# Mutating a nanobody against a Myxococcales arsenate reductase family protein

The target was an arsenate reductase family protein from a Myxococcales bacterium, and the binder was a 112-residue nanobody.

Target sequence: MITLYGIPNCGSVKKAKDWLKDKGIDFQEVNWKKRPITRSEMSRFVEVKGLDVILNRRGMTWRKLGLKDQNLSPGELLDQLLEHQGLMKRPVIDKGGALIVGYDADAYEDFF

Starting nanobody: EVQLVESGGGLVQAGGSLRLSCVASGITISTHLMAWYRQPPGNERDWVATIWGRGLYYADSVKGRFTVSRDNAKNTLYLQMNSLEPEDTATYYCWDWLNRIWGQGTLVTVSS

Co-folded model of the target and the binder:
């Protein structure tokens, strides 16, 4: 089972979906604006890949929330991720428990 | 059914040391974000330290003096507190971020 987590109208998500379709790889898509990432899912994503990989510190949501200077604990950052899932890098793709984050065609060739 | 039980608190003179323990049941602490918090008398609960995966994180006020660790075989979280100061006086709580579960707390009193 391959599951792609992300949002529509995101360039990296579109590229990832197009790559998978071009290779004939079936996947389930989760739009996290319609079905938010659960607490358990977020915990696992960060456990597997690390907070620095999952958290998008370059995005507009990070800047709008002013998180850079708040000295938040790891748990507080996870609470922010759950409340504002636009803070996540996208897509997150789960292949049988293994995760890949973002779009990178060369990495995808090795991962899939 | 998740339960966290802290112990090891007590009265200690300034400059002294204590080690707190938090025994967990109903979870496997090695896969969870686990944290220590403290609540000084009449004040809000403050973050102290977090352990998650290989990561160790500390509040600025305790860096260099406190060490968080765990023993996965005993499913137990530890907080080693050295160079204690009167402002470290608080009830110390163990926290499981995933389940939002607190322990009952253990009181640490640091006399001058």

The site was mostly helical, with Arg39, Ser40, Met42, Ser43, Val46, Glu47 and Leu51 forming one part and Pro74, Gly75, Leu78, Asp79 and Leu82, beside the loop residue Ser73, forming the other. Numbering runs sequentially along each chain and follows no antibody scheme. Every structure and effect described here was computed, and none was measured. Each round mutated the parent, meaning the best nanobody up to that point.

1. The L98S variant seemed, in the model, to bind about as strongly as the parent, which was kept. In CDR3, Leu98 had rested against target Arg39 and Ser40. Serine gave up that packing but retained the backbone hydrogen bond to Arg39, suggesting that the leucine side chain was dispensable.

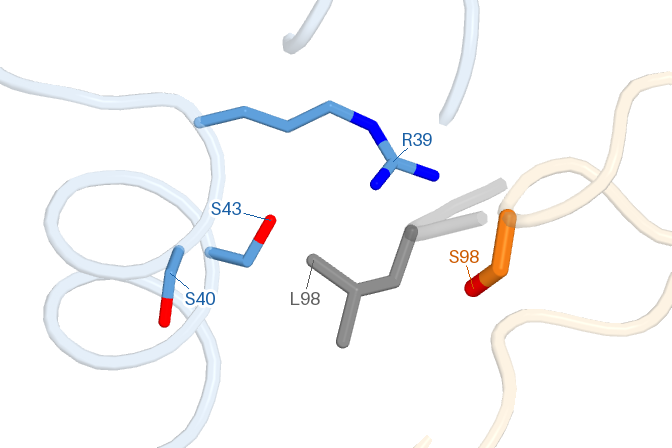
L98S is shown near Arg39, Ser40 and Ser43, with the old side chain in gray, the new one in orange and target residues in blue. In every panel, a dashed line is a polar contact in that particular model; the description keeps to bonds found in a majority of the models.

2. On this prediction, T31I+W52Y would leave binding much the same, so neither mutation was kept. CDR1 position 31 only grazed target Glu47 with either side chain. In CDR2, tyrosine preserved the tryptophan's contacts with target Val46 and Glu47, lost Leu78, and hydrogen-bonded to the backbone of Ser43 and Glu47. Binder Arg100 also lost its salt bridge to target Asp79. Gains and losses may have cancelled.

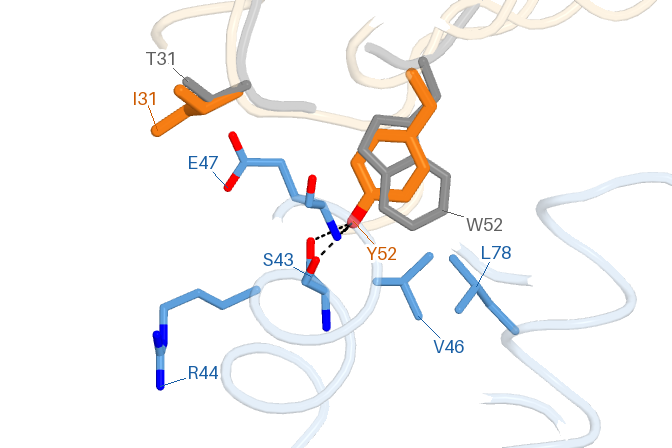
T31I+W52Y is shown with target Ser43, Val46, Glu47 and Leu78.

3. What T50K did to predicted binding was reduce it sharply. Thr50 in CDR2 had lain against target Pro74, and the lysine variant could not be placed reliably. A long, charged side chain probably suited this nonpolar contact poorly.

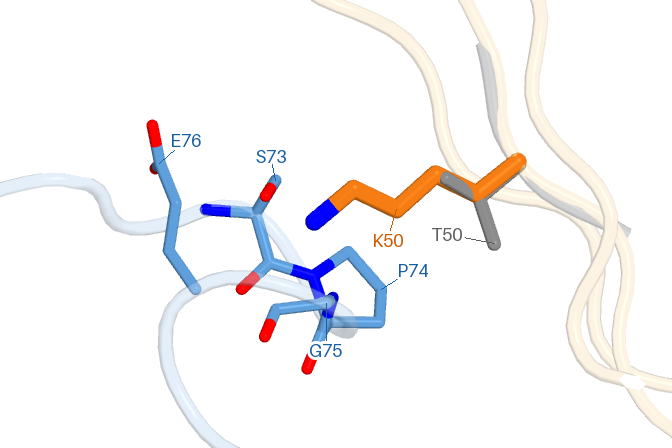
The T50K variant is overlaid on the parent's pose near target Ser73, Pro74, Gly75 and Glu76.

4. Our calculations indicated that W97F disfavored complex formation. Trp97 in CDR3 had touched target Arg39, Ser43, Gly75, Leu78 and Leu82, with hydrogen bonds to Asp79, the Gly75 backbone and, through its own backbone, Arg39. Phenylalanine is smaller and lacks the indole NH, but its pose was too uncertain to show which difference mattered.

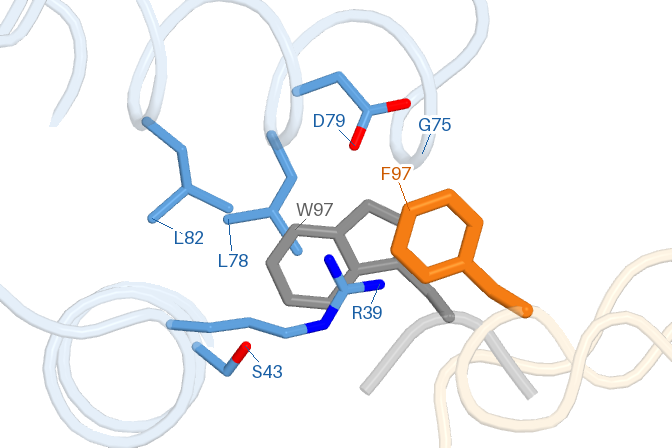
W97F is shown among target Arg39, Ser43, Gly75, Leu78, Asp79 and Leu82.

5. The binder was changed by L98R, and predicted binding suffered. No dependable pose emerged to replace the leucine's contacts with target Arg39 and Ser40. Since serine had been tolerated, the likelier cause was added length or a positive charge next to Arg39.

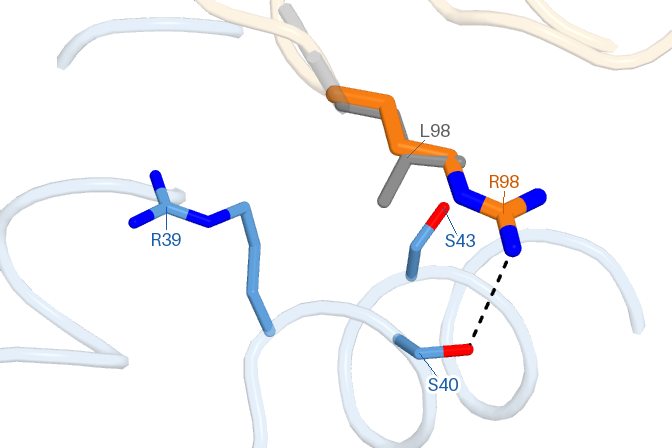
L98R is shown beside target Arg39, Ser40 and Ser43.

6. The W97L variant appeared to match the parent in predicted binding and was not adopted. Leucine lost the tryptophan's hydrogen bonds and only brushed target Gly75 and Leu78. The nanobody shifted, bringing its Trp52 against target Ser43 and its Tyr57 against target Leu51, with a hydrogen bond to that residue's backbone. These contacts may have compensated, so tryptophan was not the only workable choice.

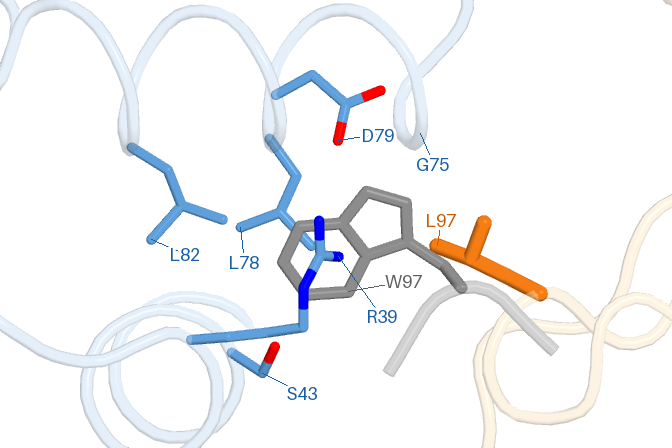
W97L is shown with target Arg39, Ser43, Gly75, Leu78, Asp79 and Leu82.

7. By this prediction, T31S would make no real difference to binding, and the parent stood. Serine formed a hydrogen bond to target Glu47, which threonine had scarcely reached. Such a bond may gain little when water can satisfy both partners.

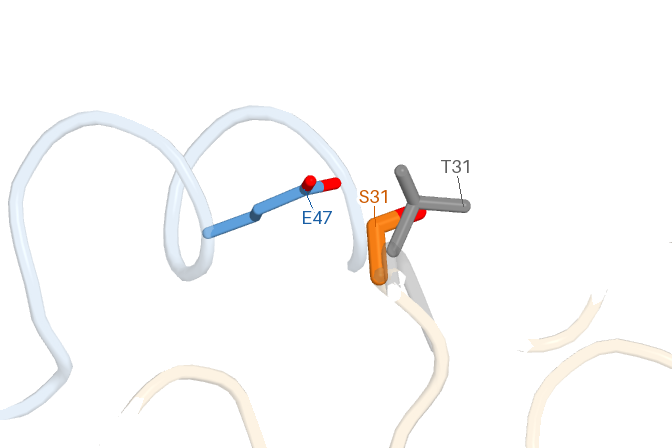
T31S is shown next to target Glu47.

8. The modelled effect of W52K was to weaken binding greatly. Trp52 had covered target Val46, Glu47 and Leu78, and the variant had no trustworthy pose. Although lysine might have paired with Glu47, this patch apparently needed a broad ring more than a complementary charge.

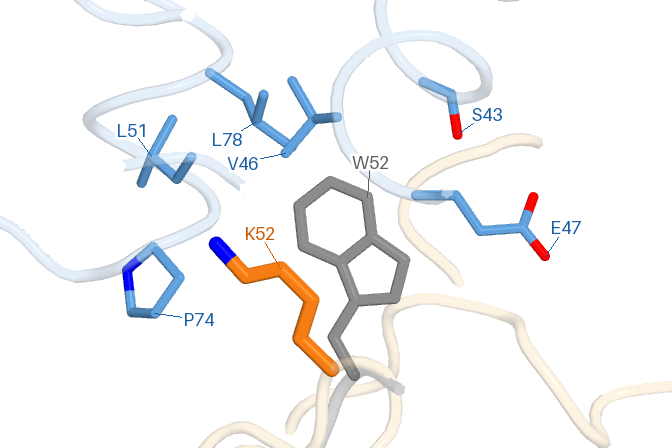
The W52K variant is overlaid on the parent's pose near target Val46, Glu47 and Leu78.

9. Calculations indicated that L33P+Y57S strongly disfavored the complex. Leu33 in CDR1 had contacted target Pro74, Gly75 and Leu78, while Tyr57 in CDR2 had leaned on Pro74. The variant could not be positioned with confidence. Proline may have strained the backbone and serine removed a ring, but their effects could not be separated.

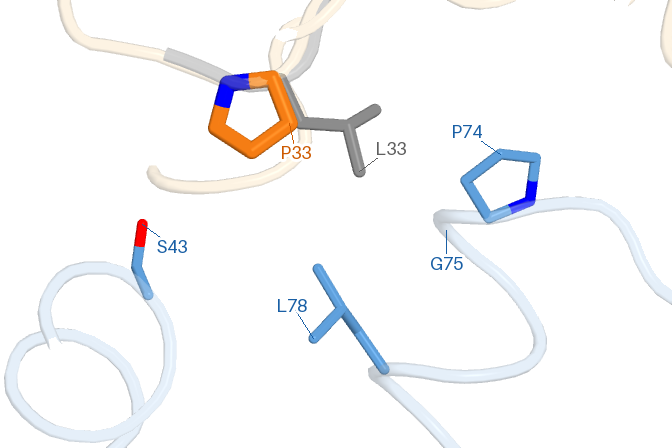
L33P is shown with the variant overlaid on the parent's pose, near target Pro74, Gly75 and Leu78.

10. With L33G, predicted binding improved greatly, and the variant became the parent. Glycine made no lasting contact in place of the leucine's with target Pro74, Gly75 and Leu78. Binder Trp52 gained packing against target Ser43, while the Arg100 salt bridge to target Asp79 disappeared. Removing bulk may have let neighboring residues settle better, although the contacts alone did not explain so large a gain.

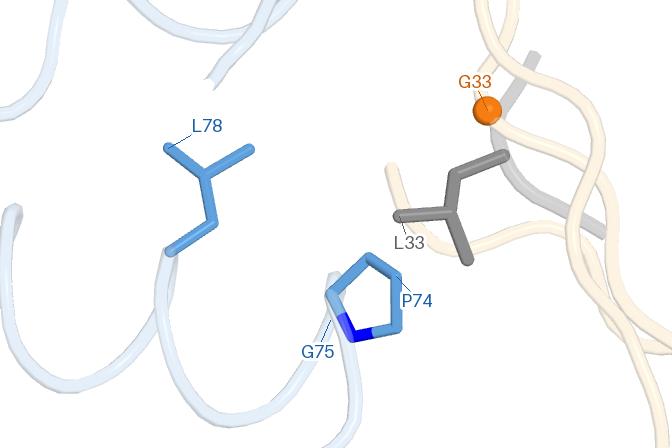
L33G is shown facing target Pro74, Gly75 and Leu78.

11. The Y57H variant seemed, computationally, to bind far less strongly than the new parent. Tyrosine had rested on target Pro74, whereas histidine yielded no reliable pose. Aromatic rings stack well against proline, and the smaller, more polar imidazole was probably a poor substitute.

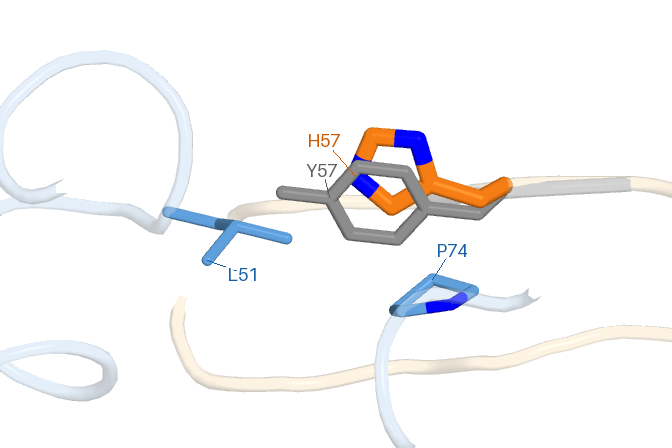
The Y57H variant is overlaid on the parent's pose near target Leu51 and Pro74.

12. On this prediction, G53P would make binding much weaker. The backbone of Gly53 in CDR2 had hydrogen-bonded to target Glu47, and the variant's placement was uncertain. Proline has no amide hydrogen and restricts backbone angles, so it may have distorted the loop carrying Trp52.

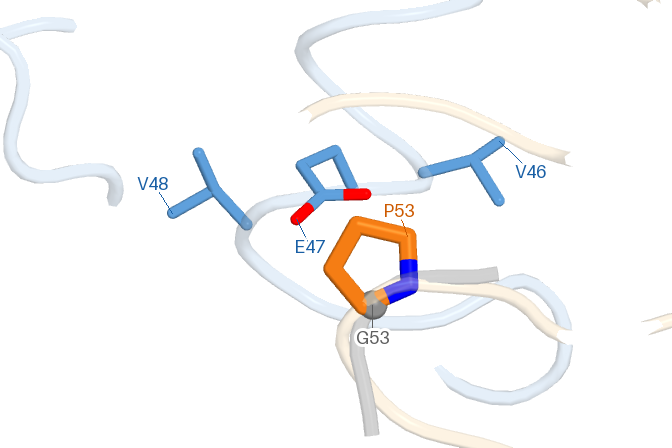
The G53P variant is overlaid on the parent's pose near target Val46, Glu47 and Val48.

13. What W97K did to predicted binding was cut it severely, leaving no credible pose. Lysine could in principle have reached target Asp79, as tryptophan had. However, it would also have put a charge near target Arg39, Leu78 and Leu82, a plausible reason why it fared worse than the uncharged replacements had.

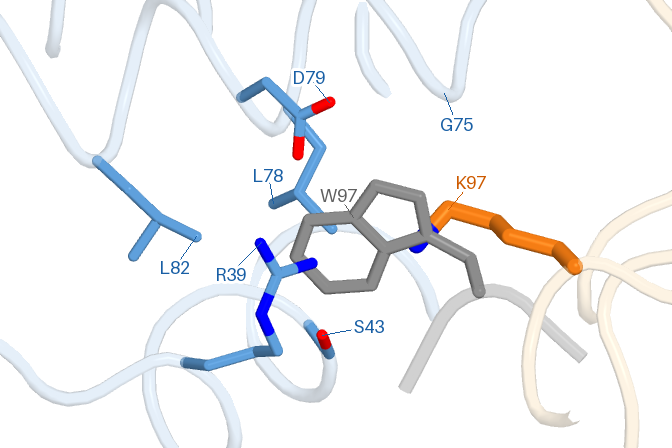
W97K is shown among target Arg39, Ser43, Gly75, Leu78, Asp79 and Leu82.

14. Our calculations indicated that W52F favored complex formation, and it joined L33G in the parent. Phenylalanine retained contact with target Ser43, Val46, Glu47 and Leu78, giving up the tryptophan's hydrogen bond to the Ser43 backbone. Binder Leu98 now reached Ser43 too. A compact, nonpolar ring apparently fitted well enough to make that bond unnecessary.

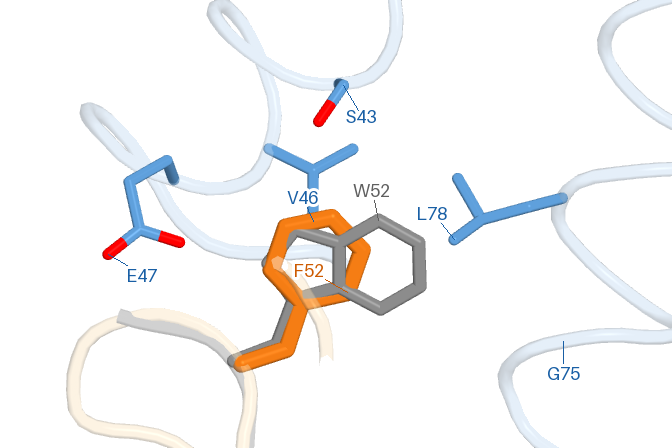
W52F is shown against target Ser43, Val46, Glu47 and Leu78.

15. Introducing L98F impaired predicted binding. Phenylalanine kept the leucine's contacts with target Arg39, Ser40 and Ser43, but binder Trp97 lost its backbone hydrogen bond to Arg39 and binder Arg100 no longer lay against that residue. Binder Arg70 also lost a salt bridge to target Glu47, while Arg100 regained one to Asp79. The bulkier ring may have displaced its neighbors.

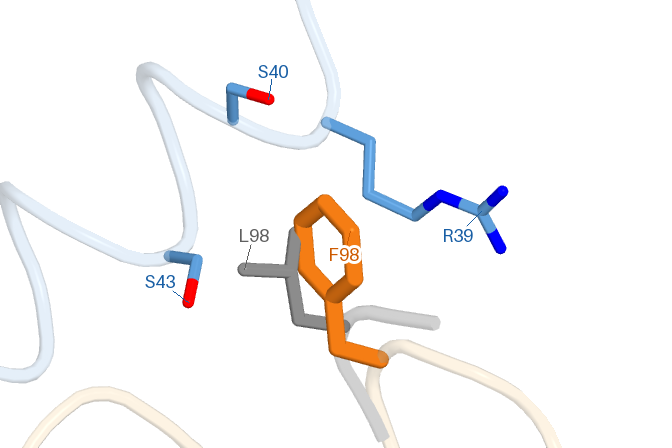
L98F is shown beside target Arg39, Ser40 and Ser43.

16. The Y57L variant appeared much weaker than the parent in predicted binding, and its pose was unresolved. Leucine is hydrophobic but lacks tyrosine's flat face and hydroxyl, so nonpolar character alone seemed insufficient opposite target Pro74.

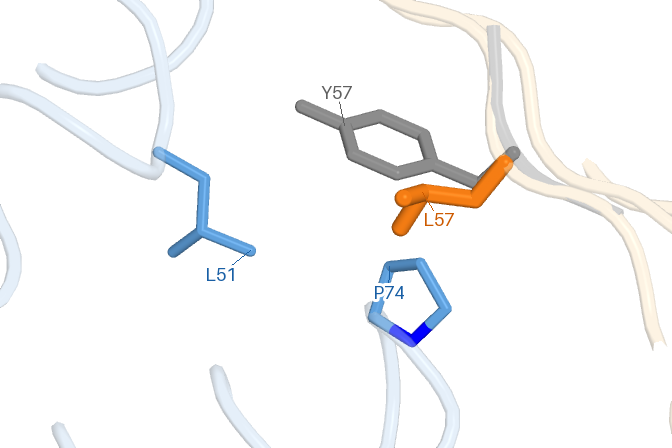
The Y57L variant is overlaid on the parent's pose near target Leu51 and Pro74.

17. According to the prediction, Y57R would weaken binding substantially. The nanobody took a different pose, in which arginine formed a salt bridge with target Glu76 in place of tyrosine's contact with Pro74. The ion pair evidently did not make up for the original arrangement.

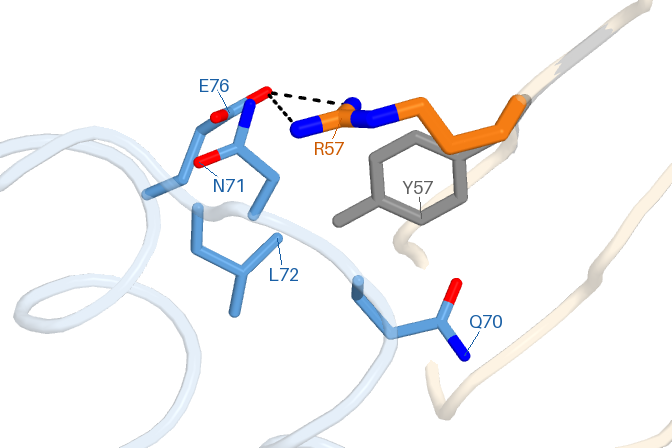
Y57R is shown with the old binder overlaid on the new pose, near target Gln70, Asn71, Leu72 and Glu76.

18. The computed effect of S30N+T50M was to improve binding, and both mutations entered the parent. CDR1 position 30 went from grazing target Glu47 to having no stable contact. Met50 kept threonine's contact with target Pro74 and extended to Leu78. Binder Thr31 now lay against and hydrogen-bonded to Glu47, as binder Gly53 and Arg70 released it, and Trp97 lost its bond to the target Gly75 backbone. Methionine's nonpolar reach was a plausible contributor, but neither mutation was tested alone.

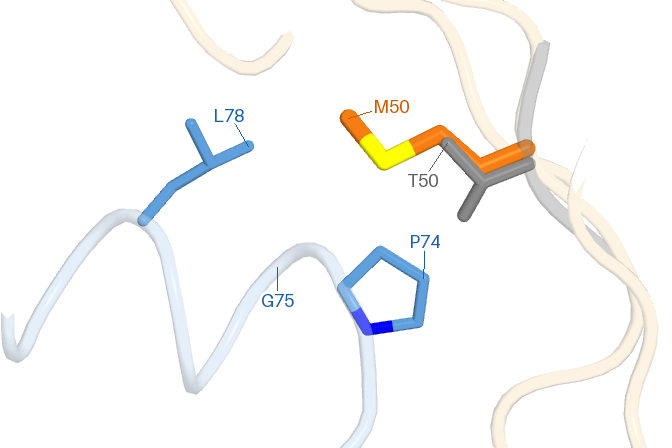
T50M is shown against target Pro74, Gly75 and Leu78.

19. Calculations indicated that G53S+R100D disfavored the complex, so the parent was retained. Ser53 hydrogen-bonded to target Glu47 through both backbone and side chain, where glycine had made only slight contact. In CDR3, Asp100 removed a like-charge pairing with target Arg39 but hardly reached the residue that arginine had lain against. Despite other new contacts, binder Thr31 lost Glu47 and Met50 lost target Leu78. Those losses may have outweighed the gains, and either mutation could have been responsible.

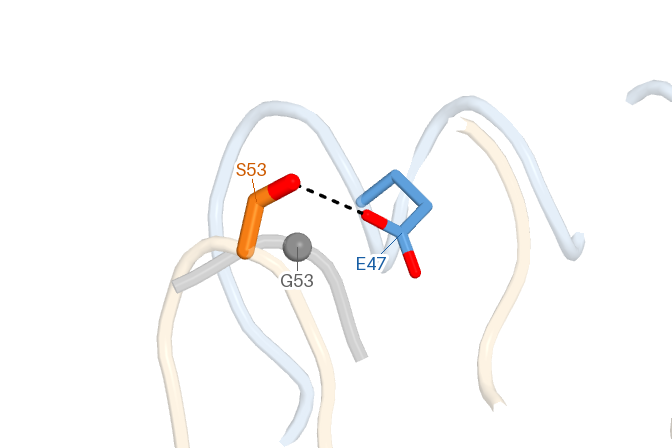
G53S is shown next to target Glu47.

The best design was the round 18 variant, carrying S30N+L33G+T50M+W52F. It had a confidently modelled interface and was predicted to bind far better than the starting nanobody.

Final nanobody: EVQLVESGGGLVQAGGSLRLSCVASGITINTHGMAWYRQPPGNERDWVAMIFGRGLYYADSVKGRFTVSRDNAKNTLYLQMNSLEPEDTATYYCWDWLNRIWGQGTLVTVSS

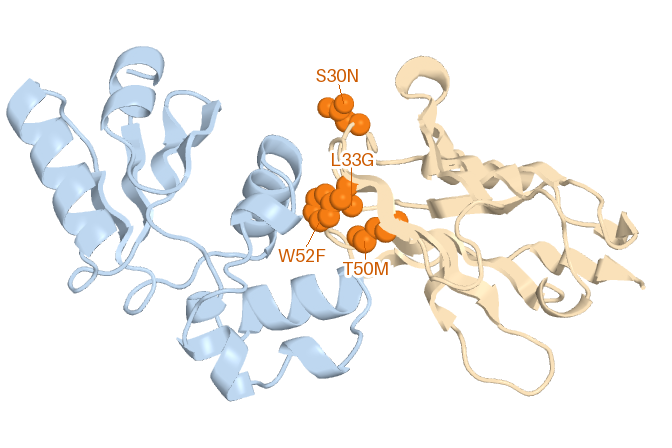
The whole final complex is shown with the target in pale blue, the binder in pale orange and side chains that differ from the start as orange spheres.

The predictions favored a binder that covered the target's Val46, Pro74 and Leu78 with well-fitted, uncharged side chains. That meant phenylalanine at binder position 52, tyrosine at 57 and, as part of a paired change, methionine at 50, with framework Trp47 against target Ser73 and Pro74. Position 33 did best as glycine. Binder Trp97 linked target Arg39, Met42, Ser43, Leu78, Asp79 and Leu82, although leucine had been tolerated there with a shifted pose. Position 98 suited a modest, neutral side chain and a backbone hydrogen bond to target Arg39, while binder Thr31 met target Glu47.

The predictions argued against lysine at binder positions 50, 52 and 97, phenylalanine at 97, arginine or phenylalanine at 98, proline at 53, and every tested replacement of Tyr57. Extra hydrogen bonds and salt bridges did not reliably help, and shape fit appeared to be the better guide to predicted binding.